# Shaping a minibinder against an anti-sigma factor antagonist

The target is an anti-sigma factor antagonist, a type of protein that helps regulate bacterial transcription. Its binding site combines an exposed strand with largely hydrophobic helical surfaces, bordered by arginines.

Target sequence: MSESDPAGVAADHTEQDVVKAQRVADGTTVVSLHGAIDALTAPTLSERLDVLTACHRPDLVLDLRPVTFIDCAGLGVLCRTRNRTLARRGRLRLVTESAAFRRILRVTGLGDVFELHAQLPQPQAGAPYG

Starting minibinder, 86 residues: SPAAEAKRVIREIRRRARKMRKAGIPADEIMDRNSENFKAQIDFERGTLRIEYVLPGEPPGSVEIPDDPEVLRAAFAGLEDEDDDA

Predicted complex (target, then binder):
């Protein structure tokens, strides 16, 4: 039944879709990722993040805590997203508690490139007008 | 030793990345080019870093760096000095 979907084989796309959830909170877009961010999943993720960073001053949080694997292709997507965000005077934050992730960044020459946080940003108490 | 092998491989990855950065190559393209010779992976549950590599004149290899401060210190020893263009 799931094989009835057309281009990209929906089952593969769904199983390889690393976006677990996406929401907007107080002007900040939070995207939760999961699974493996690698050469197989990176193109689809990159297209999604390109859309999310096409606006003026994009404010994007990528929650990497449910991610199980990342390779250089995945890091490339993060770099592209950062470059696009900075070009539009926005902000990109990555959420991870993994010291190994910080070390892969150092290994690849990206040690000071990303803004890393251990926790998601705390929700603001005020309403949009208050 | 495994830490010494990790250090050697990490130094080569960073040397290649630094050379490309000085040439003005953007970070995403640097990652794409490095992925042909180095496949770094993170196991977030164990906190380990695994690097599979292919270097000229060597058979394919791999090294795994555990989330252990002493092993990490040994594997990353001296990397900042090399980044200063000694």
């Amino acid at each position: 039944m799931s094989e009835s979907d057309p281009a990209g084989v929906a089952a593969d796309h769904t199983e390889q879709d690393v976006v677990k959830a996406q929401r907007v909170a107080d002007g900040t877009t939070v995207v939760s990722l999961h699974g493996a961010i690698d050469a197989l999943t990176a193109p689809t993720l990159s297209e999604r993040l390109d859309v999310l960073t096409a606006c003026h001053r994009p404010d994007l949080v990528l929650d990497l805590r449910p991610v199980t694997f990342i390779d250089c292709a995945g890091l490339g997507v993060l770099c592209r997203t950062r470059n696009r965000t900075l070009a539009r005077r926005g902000r990109l934050r990555l959420v991870t508690e993994s010291a190994a992730f910080r070390r892969i960044l150092r290994v690849t020459g990206l040690g000071d490139v990303f803004e890393l946080h251990a926790q998601l940003p705390q929700p603001q108490a005020g309403a949009p007008y208050g | 030793s495994p830490a010494a092998e990790a250090k050697r491989v990490i130094r080569e990855i960073r040397r290649r990345a630094r050379k490309m950065r000085k040439a003005g190559i953007p970070a995403d393209e640097i990652m794409d080019r490095n992925s042909e010779n180095f496949k770094a992976q993170i196991d977030f549950e164990r906190g380990t870093l695994r690097i599979e590599y292919v270097l000229p004149g060597e058979p394919p290899g791999s090294v795994e760096i555990p989330d252990d401060p002493e092993v990490l210190r040994a594997a990353f020893a001296g990397l900042e000095d090399e980044d200063d263009d000694a």

All structures and changes in binding described here are predictions, not measurements. Each mutant is made from and compared with the parent, the best design so far. Residues belong to the binder unless marked as the target's.

## The helices and their neighbours

Ile10, in the first helix, rests against target Val107. After changing isoleucine 10 to leucine, how well is the binder predicted to bind? Probably about as well as before, so the parent stays. Leucine keeps the contact, suggesting that either similarly sized hydrophobic side chain serves.

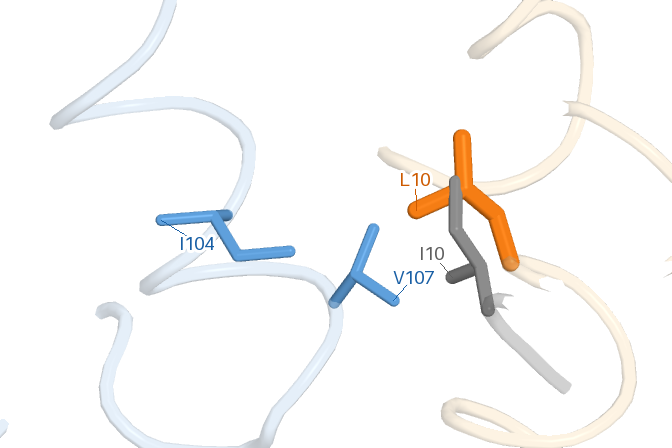
Isoleucine 10 to leucine, with the old side chain gray, the new one orange, and target Ile104 and Val107 blue. In every panel, a dashed line is a polar contact in that particular model; only those that persist from model to model count as bonds in the text.

Glu80 sits in a loop without lasting target contact. If the parent acquires glutamate 80 to lysine, which way does predicted binding move? Probably nowhere, and the mutation is dropped. Lysine also finds no steady partner, which may explain why reversing the charge matters little here.

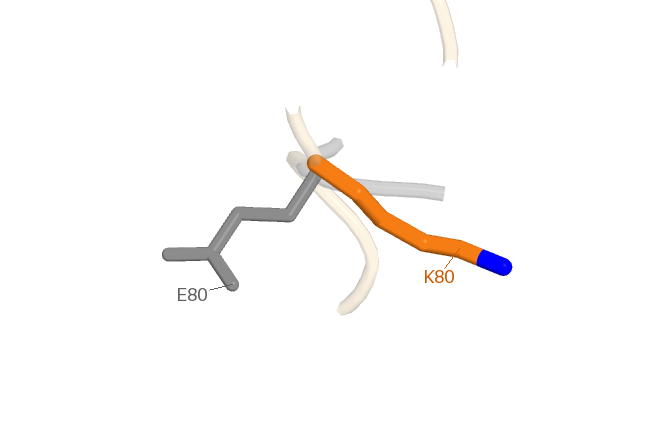
Glutamate 80 to lysine, with the parent overlaid on the new pose and no target residue close enough to draw.

Asp28, in the second helix, touches target Cys79 and Arg80, while Leu72, in the third, meets target Arg103. Is aspartate 28 to methionine, with leucine 72 to phenylalanine, likely to harm binding? Yes, the prediction is weaker. The mutant cannot be placed reliably on the target, so contacts offer no explanation.

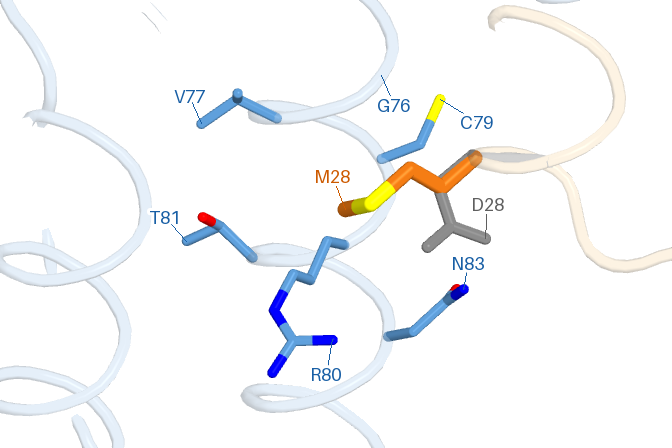
Aspartate 28 to methionine, overlaid on the parent's pose near target Cys79, Arg80 and Asn83.

Leu49, in the second strand, lies against target Ile104. Does leucine 49 to arginine, together with aspartate 28 to serine beside target Cys79 and Arg80, weaken or strengthen the modelled grip? It weakens it, and no dependable pose emerges. Burying a charge beside isoleucine could be costly, but either mutation may be responsible.

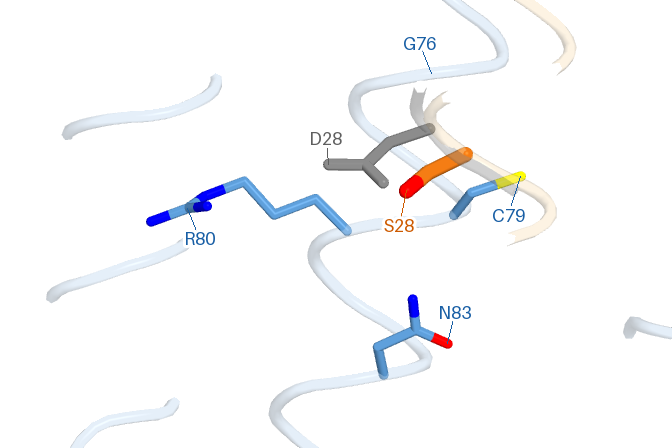
Aspartate 28 to serine, overlaid on the parent's pose near target Gly76, Cys79, Arg80 and Asn83.

## The first strand and the surrounding surface

Ser35, in the second helix, grazes target Cys72. Phe44, just past the first strand, nestles among target Val67, Thr68, Ser98 and Phe101. Do serine 35 to leucine and phenylalanine 44 to valine make a better binder? No, a worse one is predicted, with an uncertain pose. Losing aromatic packing may contribute, though its effect is not isolated.

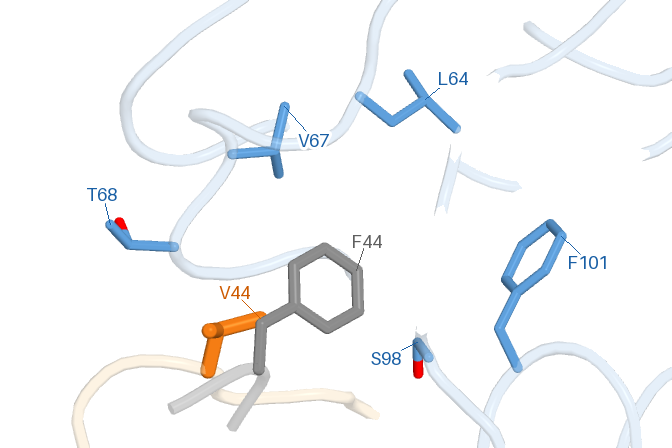
Phenylalanine 44 to valine among target Leu64, Val67, Thr68, Ser98 and Phe101.

Ala40, in the first strand, touches target Ile104, while Arg73, in the third helix, has no steady target partner. After alanine 40 to leucine and arginine 73 to aspartate, how well does the binder bind? Far better, by prediction, and this mutant becomes the parent.

Leu40 offers target Ile104 more hydrophobic surface, and Asp73 forms a salt bridge with target Arg103, which arginine may have repelled. Either could explain the gain. Elsewhere, Ala17 now reaches target Thr108.

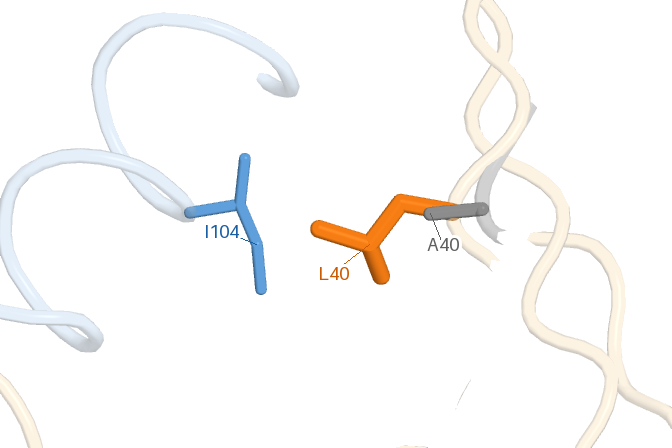
Alanine 40 to leucine beside target Ile104.

Met31, in the second helix, now touches target Leu75, Cys79 and Leu110. Phe76, in the third, covers target Arg103, Ile104 and Val107. With methionine 31 to phenylalanine and phenylalanine 76 to tyrosine, which way would computed binding move? Sharply downward, most likely.

Phe31 nevertheless contacts target Cys72, Leu75, Gly76, Thr108 and Leu110, and Tyr76 hydrogen-bonds to the backbone of target Arg103. These contacts do not explain the loss, though fitting a rigid ring or burying a hydroxyl can carry a cost.

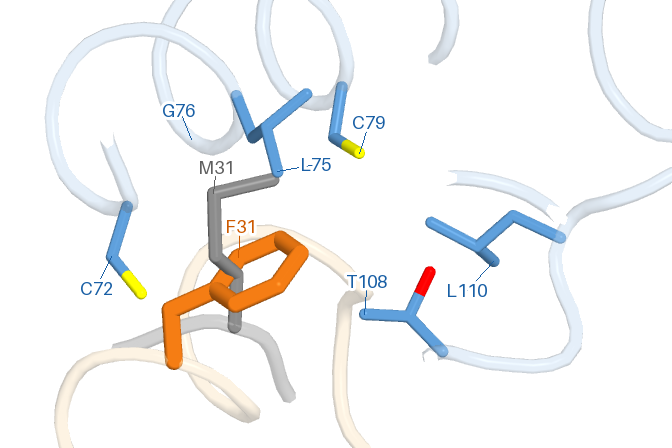
Methionine 31 to phenylalanine near target Leu75, Cys79 and Leu110, with the parent overlaid on the new pose.

Ala77 follows the third helix and makes no lasting target contact. Is alanine 77 to arginine likely to be harmful? Yes, predicted binding falls steeply. Arginine gains no steady partner, while distant Phe44 switches its backbone hydrogen bond from target Val67 to Thr68. The cause is unclear, although added positive charge may suit this arginine-bordered site poorly.

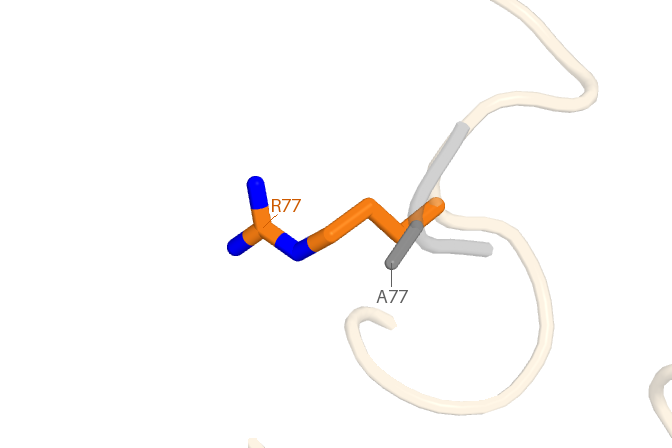
Alanine 77 to arginine, with no target residue near enough to show.

Ala17, in the first helix, touches target Thr108, and Ala27, in the second, skims target Leu110. Do alanine 17 to isoleucine and alanine 27 to leucine loosen or tighten the predicted grip? Neither, so the parent stands. Ile17 meets target Thr108 and Leu110, and Leu27 reaches target Cys79, Arg82 and Val113. Contacts lost by Ser35, Asp43 and Phe44 may offset this packing.

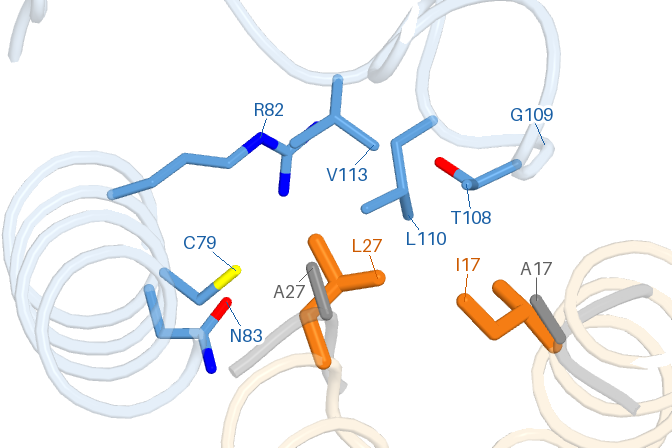
Alanine 17 to isoleucine and alanine 27 to leucine near target Cys79, Thr108, Leu110 and Val113, with the parent overlaid on the new pose.

Leu40 rests on target Ile104. Phe44 sits in a pocket including target Leu64, Ile70 and Phe101, and its backbone bonds to that of target Val67. Do leucine 40 to asparagine and phenylalanine 44 to valine improve the binder? No, it is predicted to be about the same, and neither is kept.

The pose shifts, with Asn40 and Val44 making backbone hydrogen bonds to target Cys72 and Thr68, respectively. Asn40 also touches target Ile104 and Thr108. This arrangement may compensate for the missing ring.

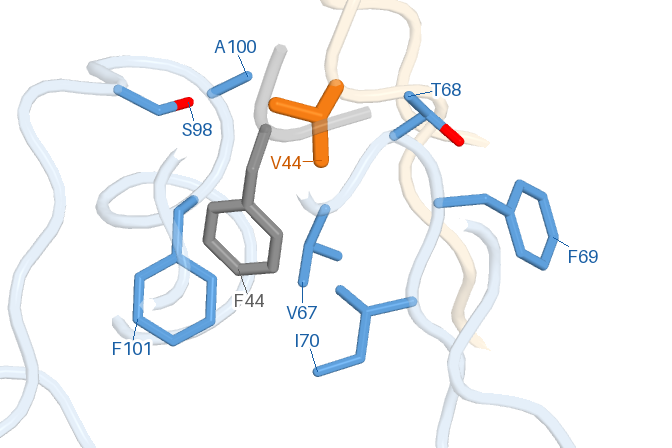
Phenylalanine 44 to valine near target Val67, Thr68, Ile70 and Phe101.

## The loops and the rim

In the present parent, Glu80 forms salt bridges with target Arg103 and Arg106. After glutamate 80 to aspartate, plus phenylalanine 44 to valine at the pocket, how well is the binder expected to bind? Much less well than before.

The pose shifts, Val44 touches only target Thr68, and the shorter Asp80 bridges only to target Arg106. Reduced packing and charge pairing may both contribute, since valine was tolerated alongside Asn40.

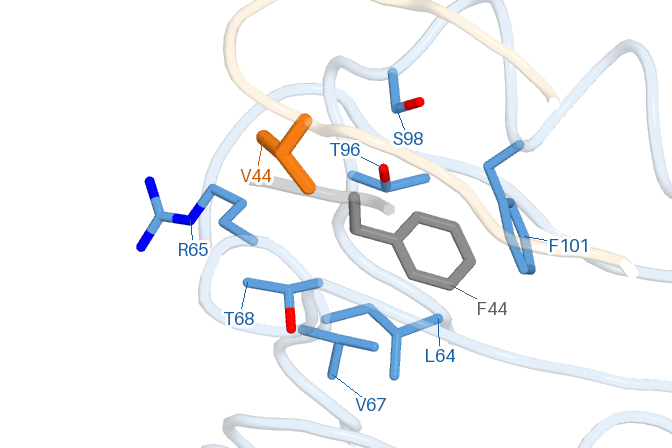
Phenylalanine 44 to valine beside target Leu64, Val67, Thr68, Thr96 and Phe101.

Asp28 now only brushes target Cys79 and Asn83. Should the parent acquire aspartate 28 to phenylalanine, where would modelled binding go? A long way down. The ring makes the same glancing contacts, and Phe44 rearranges at the target strand. Perhaps a polar residue near target arginines has been traded for a hydrophobic one with nowhere to bury itself.

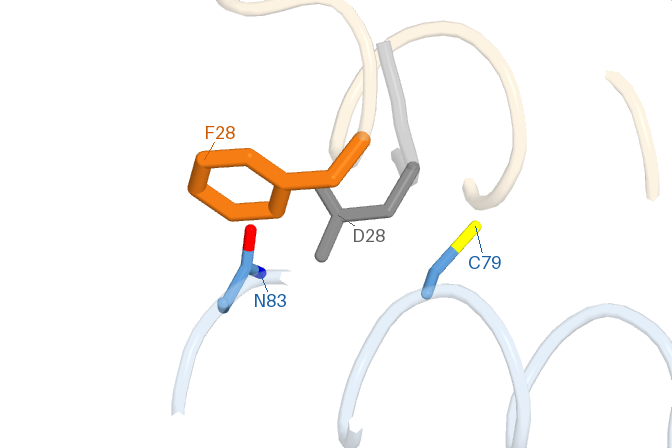
Aspartate 28 to phenylalanine beside target Cys79 and Asn83.

Gln41, in the first strand, leans on target Phe69. Is glutamine 41 to phenylalanine likely to hurt? Yes, weaker binding is predicted. The new ring touches the same residue, so the contacts leave this unexplained. Bringing aromatic rings together does not guarantee a gain.

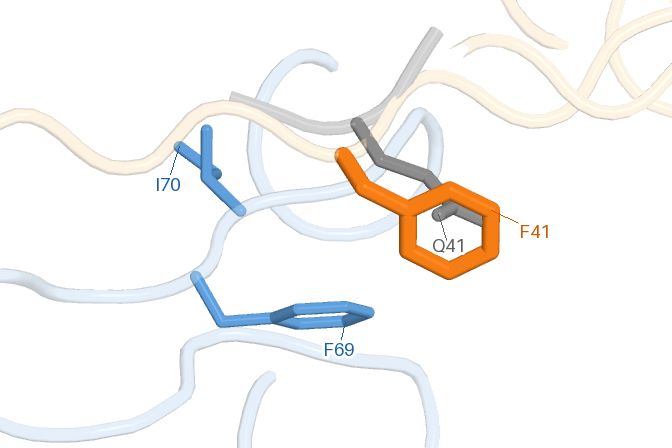
Glutamine 41 to phenylalanine beside target Phe69 and Ile70.

Leu72 now packs against target Ala100. Does leucine 72 to lysine weaken or strengthen the computed grip? It weakens it. Lysine merely grazes target Arg103, suggesting that useful hydrophobic contact has given way to an encounter between like charges.

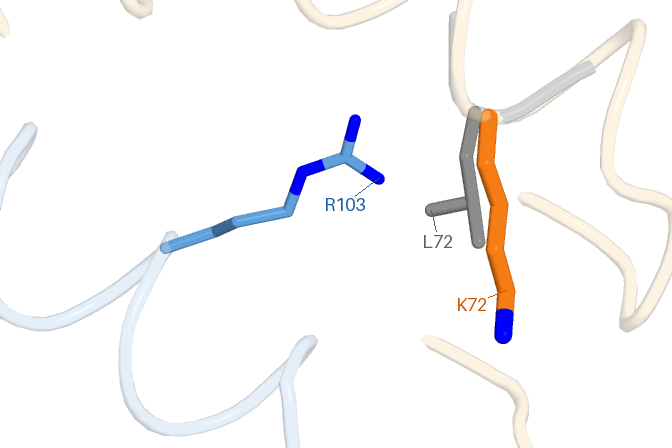
Leucine 72 to lysine near target Arg103, with the parent overlaid on the new pose.

Ala27 still skims target Leu110, and the loop residue Asp67 has no steady target partner. Do alanine 27 to leucine and aspartate 67 to leucine make a better binder? Yes, according to the prediction, and both pass into the new parent.

Leu27 settles against target Cys79, Leu110 and Val113, Leu67 meets target Ala100, and Arg21 gains a salt bridge with target Asp112. Extending hydrophobic contact in separate parts of the site plausibly helps.

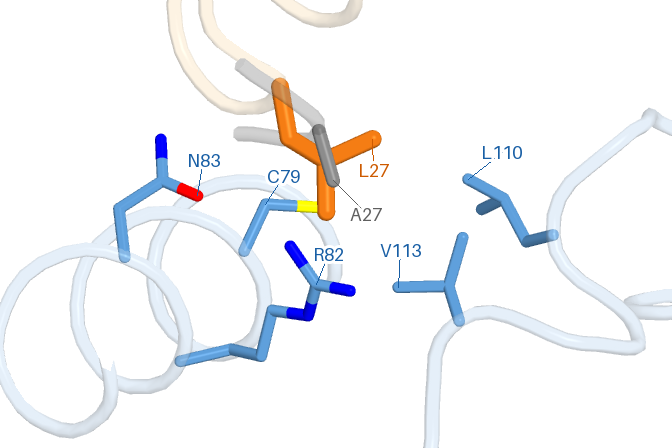
Alanine 27 to leucine near target Cys79, Leu110 and Val113, with the previous parent overlaid on the new pose.

Ala17 now scarcely reaches target Thr108. After alanine 17 to isoleucine, how well is the binder predicted to bind? Probably better than before, and the mutation is kept. Ile17 lies against target Thr108 and Gly109, apparently filling a gap.

Ile17 and Leu27 brought no gain earlier, in a mutant that differs from this one only by having Asp67. That suggests Leu67 matters to the combination.

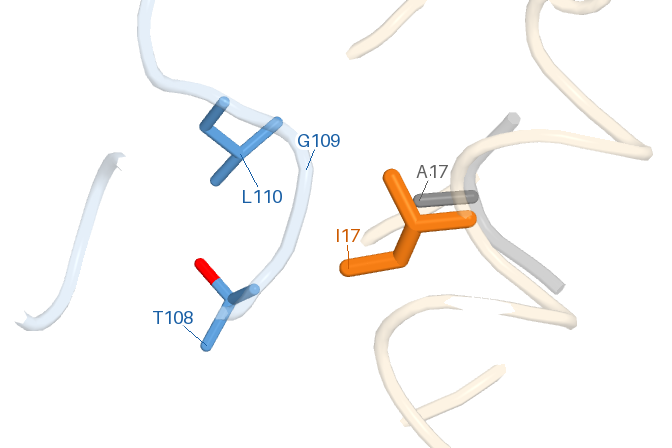
Alanine 17 to isoleucine beside target Thr108, Gly109 and Leu110.

## The whole interface

This last mutant is the best overall, predicted to bind far better than the start, with a confidently modelled interface. It carries alanine 17 to isoleucine, alanine 27 to leucine, alanine 40 to leucine, aspartate 67 to leucine and arginine 73 to aspartate.

Final sequence: SPAAEAKRVIREIRRRIRKMRKAGIPLDEIMDRNSENFKLQIDFERGTLRIEYVLPGEPPGSVEIPLDPEVLDAAFAGLEDEDDDA

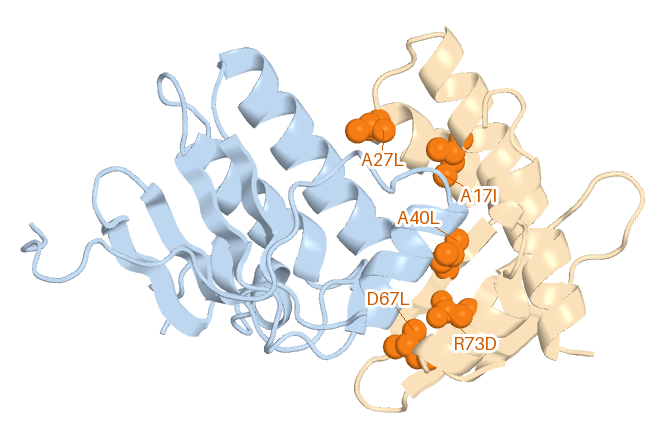
The final complex, with the target pale blue, the binder pale orange and side chains that differ from the start as orange spheres.

The predictions favor aliphatic side chains against the target's helices: Ile17 at target Thr108, Leu27 and Met31 around target Cys79, Leu67 and Leu72 at target Ala100, and Ile42 and Leu49 at target Ile104. Phe76 and either isoleucine or leucine at position 10 cover target Val107.

Along the target strand, they favor backbone pairing through Leu40, Ile42, Phe44 and Glu45, with the Phe44 ring against target Phe101. Valine at 44 holds level only alongside Asn40. At the rim they favor complementary charges, with Asp73 facing target Arg103, Glu80 facing target Arg106 and Arg21 facing target Asp112.

They disfavor lysine at 72, arginine at 77, phenylalanine at 28 or 41, and Phe31 combined with Tyr76. Every mutant that replaces Asp28 is predicted to bind less well, so that residue is worth keeping. Added contacts alone are a poor guide, because their value appears to depend on the rest of the binder.